User: The target is the Complex 1 LYR protein domain-containing protein from Auriculariales. Its helical surface mixes arginines with nonpolar side chains, so how can a minibinder satisfy both charge and grease?
Target: MHRPLSGIQREALALYRRALRMVRTKPPATRDHFLALVRSHFRTQAHAVSPRNVSAVEYLMRRTQRTLEGWEDDGVRDVGVTPDMTTGRRK
Starting binder: SSSSESALVRYIKKLLKQIIKQKAEDYGNPEKAEEIIKKISKANEEQLEKVVDIVIELMESIESLDEKEAEKLVDKVFDQLLELFEEQ

Predicted structure:
Amino acid sequence: MHRPLSGIQREALALYRRALRMVRTKPPATRDHFLALVRSHFRTQAHAVSPRNVSAVEYLMRRTQRTLEGWEDDGVRDVGVTPDMTTGRRK
Amino acid sequence: SSSSESALVRYIKKLLKQIIKQKAEDYGNPEKAEEIIKKISKANEEQLEKVVDIVIELMESIESLDEKEAEKLVDKVFDQLLELFEEQ
Repeated sequence: MHRPLSGIQREALALYRRALRMVRTKPPATRDHFLALVRSHFRTQAHAVSPRNVSAVEYLMRRTQRTLEGWEDDGVRDVGVTPDMTTGRRK
Repeated sequence: SSSSESALVRYIKKLLKQIIKQKAEDYGNPEKAEEIIKKISKANEEQLEKVVDIVIELMESIESLDEKEAEKLVDKVFDQLLELFEEQ
């Protein structure tokens, strides 16, 4: 038995770290694309939840985990970043 | 002033600050903890990544330590965190 801090807190930090580590596994030429996706993904998901709502944050973490599993695949070597996924649009 | 910082990043910073405060309450070093908390609030993403690494390692390592060993680890980790922010 150990002294648990909130398991949700540790899990949230680990998921964030996992996302950043995933970016580092990608080819240098496409890392910025993955980083943009990670930032956009968390920004989009965070709009749907209050930081004070732990249950909503947990839901966000599960969705992010599933997305990361897809991005972590060695076969995924680049991703497209579209205007809808970022704040910038084509003119 | 609406910042473009995501709500999730703000939540991660809040979690880190809560963990640091809790470790100081449990194991000591409240002055170091207060300084670290202020620095986390202003951390950029590169610094935040490093803080997250260090804090997760602390949480994992501390599980197997008795209270005296945990106090020493927390003090060492708090120094490590302070050094991280001094490197600008």

Advisor: Each design tests that against the parent sequence, the best binder so far. All structures and binding effects here are computed and would need checking by experiment.

User: Binder I56, in helix 3, packs against target L13, A14 and R17. Could I56Q boost predicted binding?

Advisor: No, it likely reduces binding sharply. No reliable pose emerges, perhaps because a polar amide suits that nonpolar patch poorly.

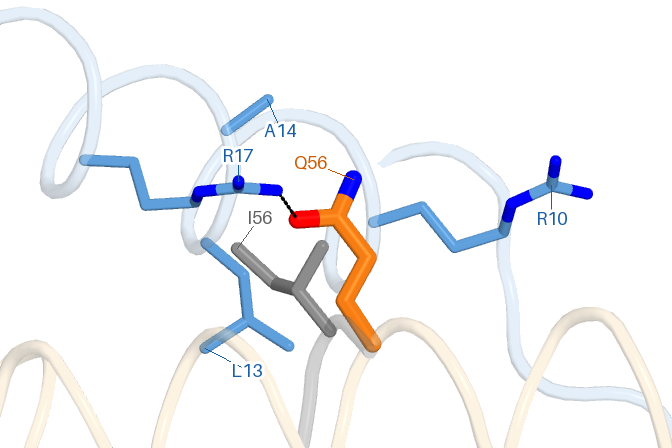
I56Q near target R10, L13, A14 and R17, with the old side chain gray, the new orange and target residues blue. In every panel, a dashed line is a polar contact in that particular model; the text follows the consensus of the predictions, so the two can differ.

User: Binder S4, in a loop, and D26, in helix 1, make no lasting target contact. Does S4Y with D26L improve predicted binding?

Advisor: No, it's roughly neutral. Neither replacement engages the target.

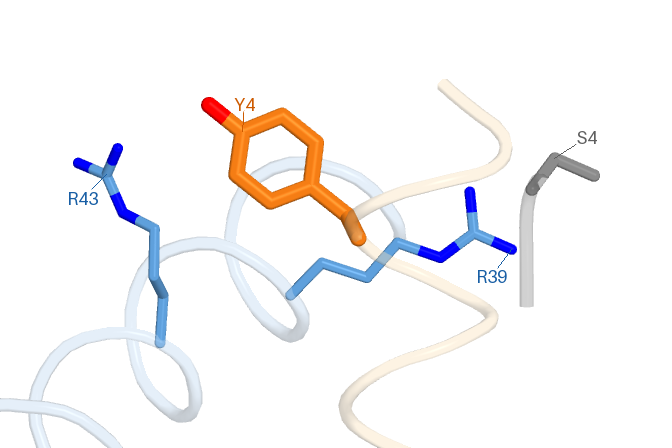
S4Y with target R39 and R43.

User: In binder helix 1, L8 touches target F42 and Q18 hydrogen-bonds to target Q9. With L8H and Q18M, is the modelled complex more or less stable?

Advisor: Less stable, with an uncertain pose. Histidine adds polarity beside an aromatic ring and methionine cannot keep the hydrogen bond, so either could be responsible.

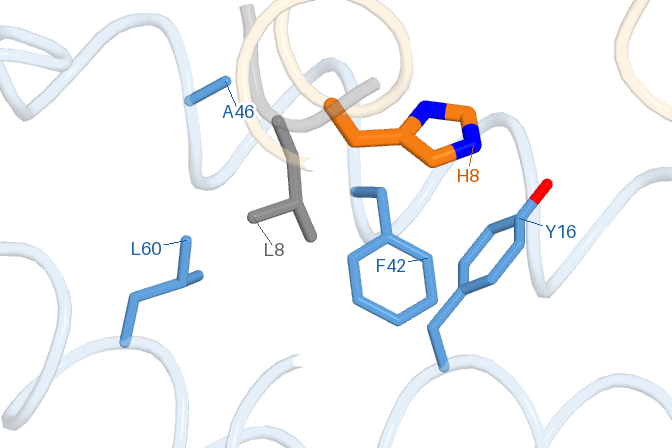
L8H with target Y16, F42 and A46.

User: Like S4, binder E57 in helix 3 has no steady partner. Up, down or flat for predicted binding with S4Q and E57Q?

Advisor: Flat. Both glutamines stay clear of the target.

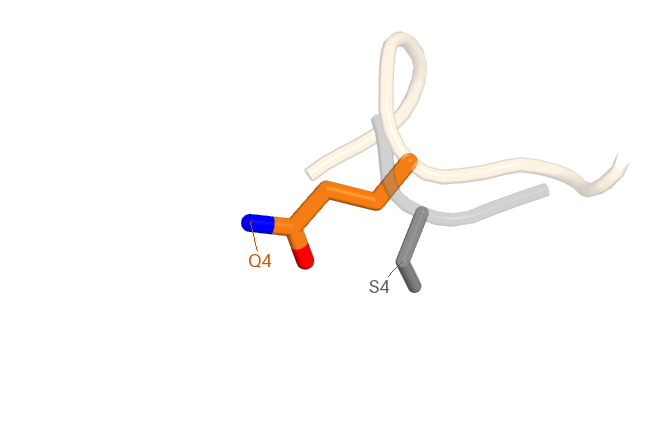
S4Q, with no target residue close enough to draw.

User: Does D26R alone, at that noncontacting position, compromise predicted binding?

Advisor: No, it about matches the parent sequence. Arginine finds no partner either, which probably explains why reversing the charge matters little.

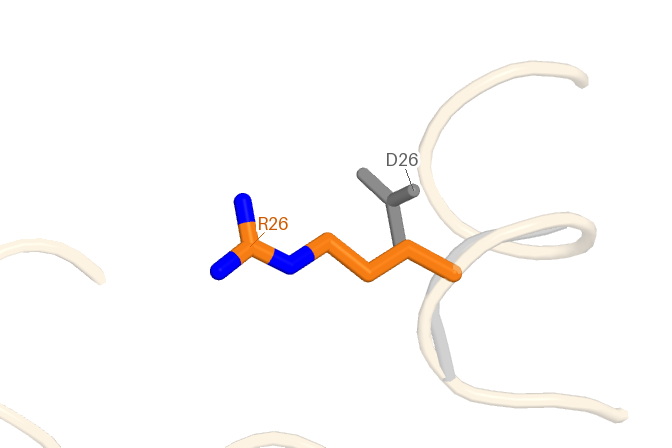
D26R, with no target residue near enough to show.

User: In binder helix 1, I12 rests on target L13 and Y16, while K23 makes no steady contact. Could I12L with K23R boost predicted binding?

Advisor: No, it likely reduces binding, and the pose becomes unreliable. Isoleucine's branching may fit better, though K23R's effect cannot be separated.

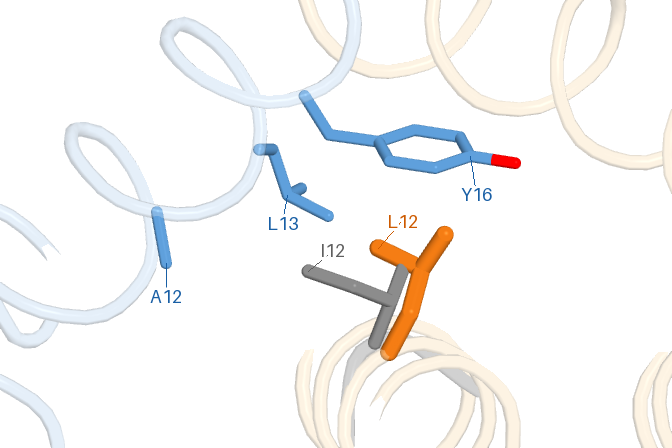
I12L with target A12, L13 and Y16.

User: In binder helix 3, L48 grazes target Y16 and E60 grazes target R17. Does L48F with E60Q improve predicted binding?

Advisor: No, it makes binding much worse, leaving no dependable pose. Crowding by the ring or loss of charge might contribute, but such faint contacts explain little.

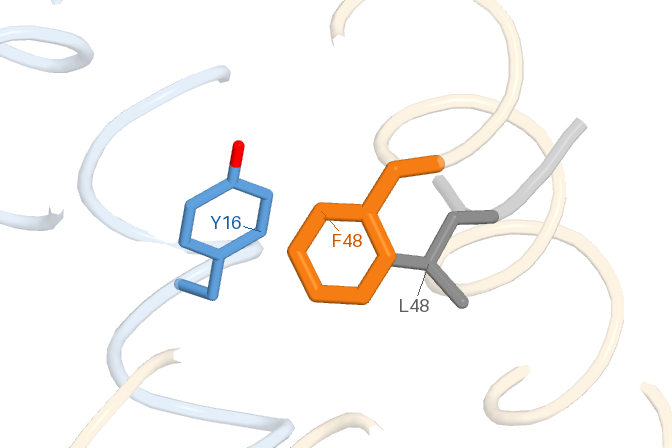
L48F with target Y16.

User: Binder L8 touches target F42, and D26 has no partner. With L8A and D26K, is the modelled complex more or less stable?

Advisor: More stable, so this becomes the parent sequence. A8 touches target R39 and F42, while binder A7 gains target R43 and binder Y11 gains F42. K26 contacts nothing. A smaller residue may let helix 1 settle closer, although neither swap is tested alone.

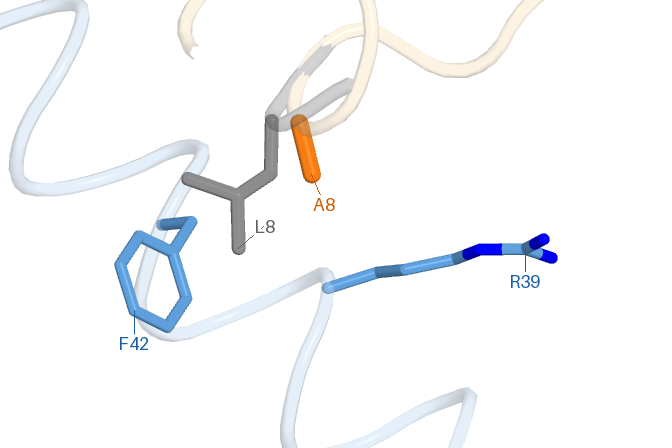
L8A with target R39 and F42.

User: Binder L15, in helix 1, meets target L13, and M59, in helix 3, meets target S6 and R10. Up, down or flat for predicted binding with L15G and M59S?

Advisor: Far down, with no trustworthy pose. Both swaps remove packing surface, and glycine may also loosen the helix.

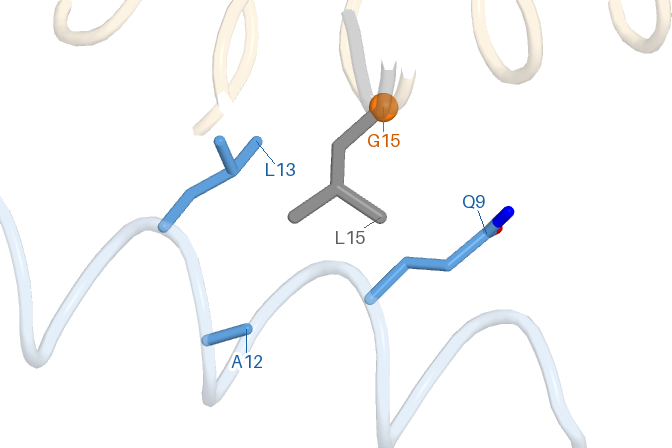
L15G with target Q9, A12 and L13.

User: Binder I56 still covers target L13, A14 and R17. Does I56N compromise predicted binding?

Advisor: Yes. N56 touches L13 and R17 and hydrogen-bonds to L13's backbone, but loses A14. Despite added packing elsewhere, binder D53 also loses its salt bridge to target R21. The new bond apparently cannot replace the nonpolar fit.

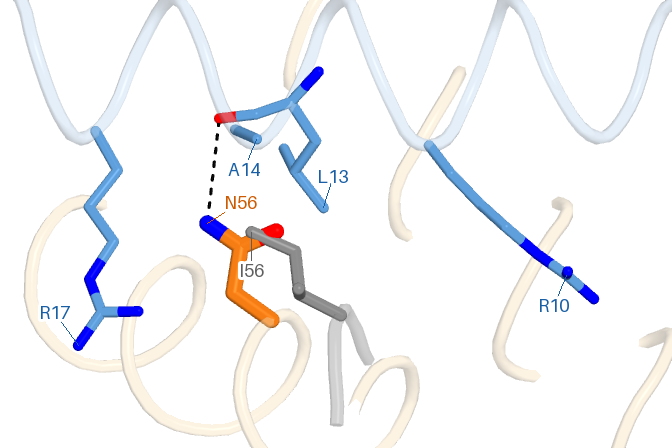
I56N with target R10, L13, A14 and R17.

User: Binder S6, in the opening loop, just brushes target R39. Could S6Y boost predicted binding?

Advisor: Yes, it likely does, and it joins the parent sequence. Y6 packs against R39 and hydrogen-bonds to it. Tyrosine's reach, ring and hydroxyl plausibly suit the long, flat-tipped arginine.

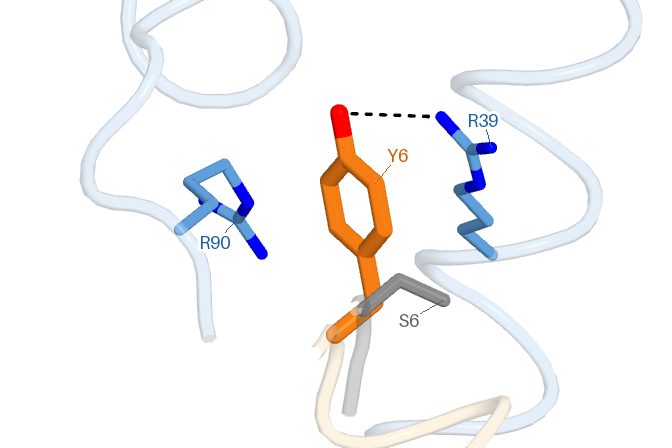
S6Y with target R39 and R90.

User: Binder Y11, in helix 1, lies against target F42, Q45, A46 and V49. Binder E63, in helix 3, forms a salt bridge with target R10. Does Y11F with E63D improve predicted binding?

Advisor: No, it makes binding much worse. F11 keeps only A46, D63 loses R10, and binder Y6 leaves target R39. Aspartate may be too short and the missing hydroxyl may shift the ring, but their shares are unknown.

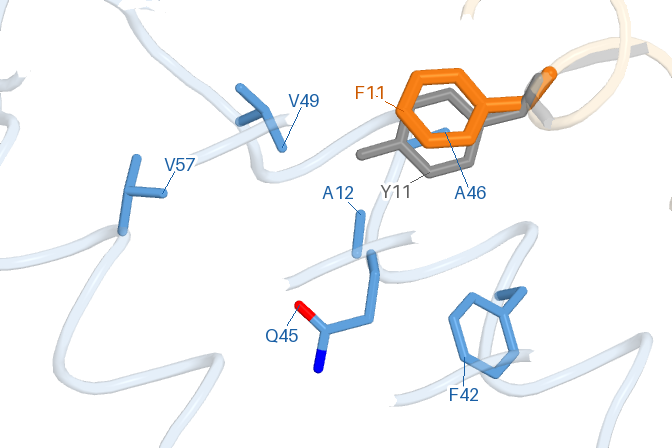
Y11F with target F42, Q45, A46 and V49.

User: Binder I12 touches target L13, Y16 and F42, and D53, in helix 3, pairs with target R17 and R21. With I12S and D53N, is the modelled complex more or less stable?

Advisor: Much less stable, with no clear pose. Removing nonpolar bulk and a paired charge together probably weakens both helices' grip.

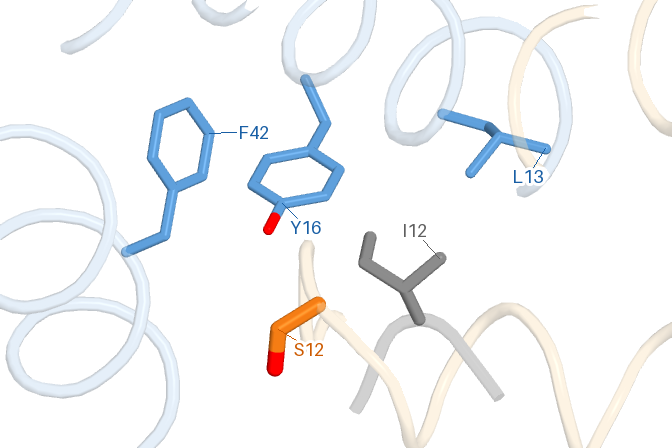
I12S with target L13, Y16 and F42.

User: In binder helix 1, A7 touches target R43, and A8 touches target R39 and F42. Up, down or flat for predicted binding with A7E and A8M?

Advisor: Far down. E7 hydrogen-bonds to target H47, M8 adds target Y16, and binder E5 pairs with target R39. However, binder Y6 loses R39 and binder Y11 loses target V49. The larger side chains may displace this end of the helix.

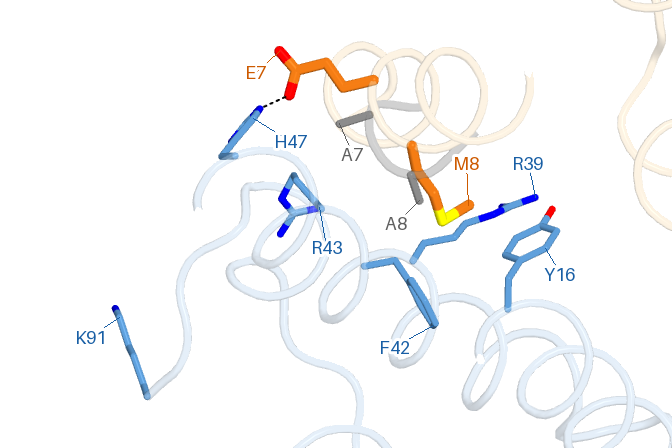
A7E and A8M with target Y16, R39, F42, R43 and H47.

User: Does I56E, at the binder position over target L13, A14 and R17, compromise predicted binding?

Advisor: Yes. E56 keeps those neighbors and forms a salt bridge with R17, but binder D53 loses target R21 and binder V52 loses L13. As with glutamine and asparagine, polarity seems costly here, though the contacts don't explain why glutamine's drop is larger.

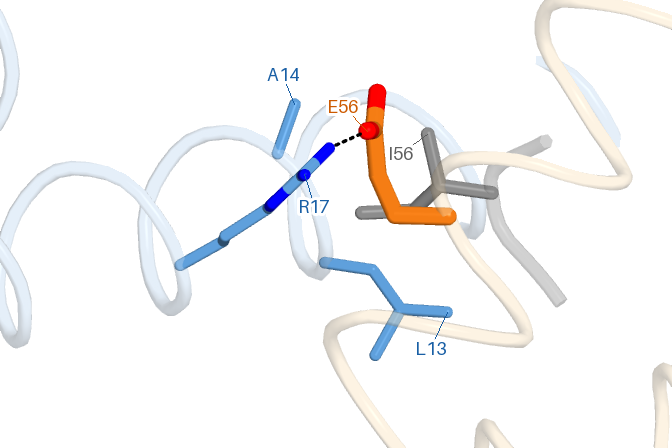
I56E with target L13, A14 and R17.

User: Binder Y6 packs against and hydrogen-bonds to target R39, while S61, in helix 3, has no partner. Could Y6S with S61A boost predicted binding?

Advisor: No, it likely reduces binding. S6 scarcely reaches R39, and A61 makes no contact. Undoing the earlier S6Y gain is the probable cause.

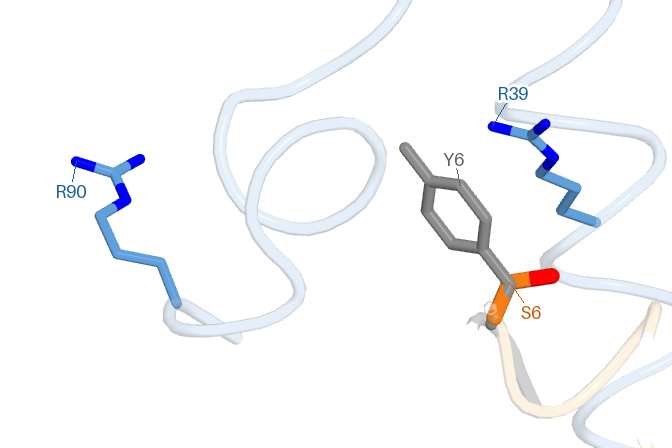
Y6S with target R39 and R90.

User: With binder Y6 on target R39 and binder L48 grazing target Y16, does Y6S with L48I improve predicted binding?

Advisor: No, it makes binding worse. S6 again only brushes R39, I48 has no steady contact, and binder A8 loses target F42. Losing tyrosine could suffice, leaving L48I's role unclear.

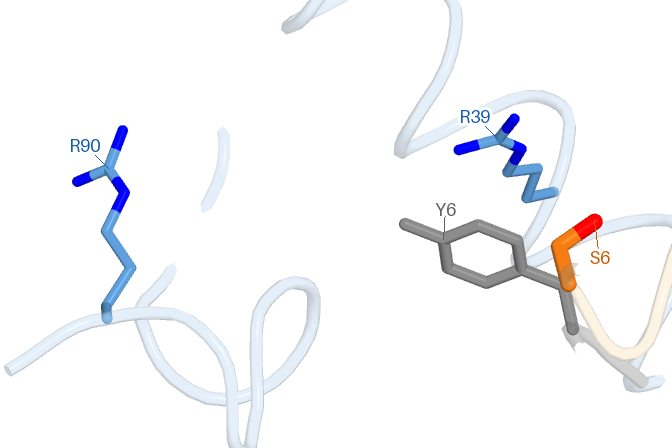
Y6S alongside target R39 and R90.

User: Binder L15 touches target L13, and E60 now grazes target R10. With L15I and E60K, is the modelled complex more or less stable?

Advisor: More stable, so both are kept. I15 holds L13 and adds target Q9, while K60 packs against R10. Since lysine and arginine share a charge, closer packing seems likelier than electrostatics, but neither swap can claim the credit.

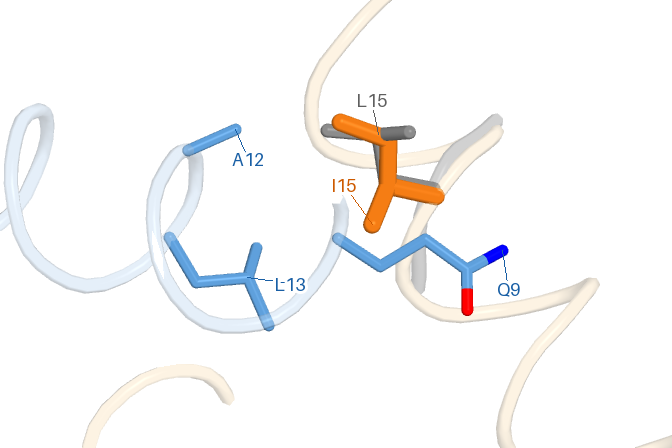
L15I with target Q9, A12 and L13.

User: Which design is best overall, and what does this target want?

Advisor: That last design, carrying S6Y, L8A, L15I, D26K and E60K, is predicted to bind far better than the start, with a confidently modelled interface.
Final binder: SSSSEYAAVRYIKKILKQIIKQKAEKYGNPEKAEEIIKKISKANEEQLEKVVDIVIELMKSIESLDEKEAEKLVDKVFDQLLELFEEQ

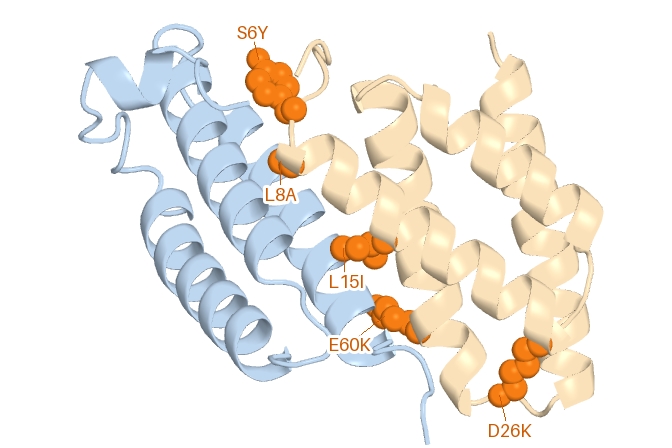
The final complex, with the target pale blue, the binder pale orange and side chains changed from the start as orange spheres.

The predictions favor a nonpolar center over target L13, formed by binder I12, I15, L16, V52 and I56. Around it, they retain binder acids that reach target arginines: E45 to R39, E49 to R24, D53 to R17 and R21, and E63 to R10, where binder M59 and K60 also pack. At the binder's N-terminal end, they favor Y6 on target R39, small residues at 7 and 8, and Y11 beside target F42.

They disfavor polar residues at binder position 56, even ones that make new bonds. From paired swaps, they more tentatively warn against stripping bulk from 12, 15 or 59, enlarging 7, 8 or 48, neutralizing D53 or shortening E63. Binder positions 4, 26 and 57 appear tolerant of the swaps tried.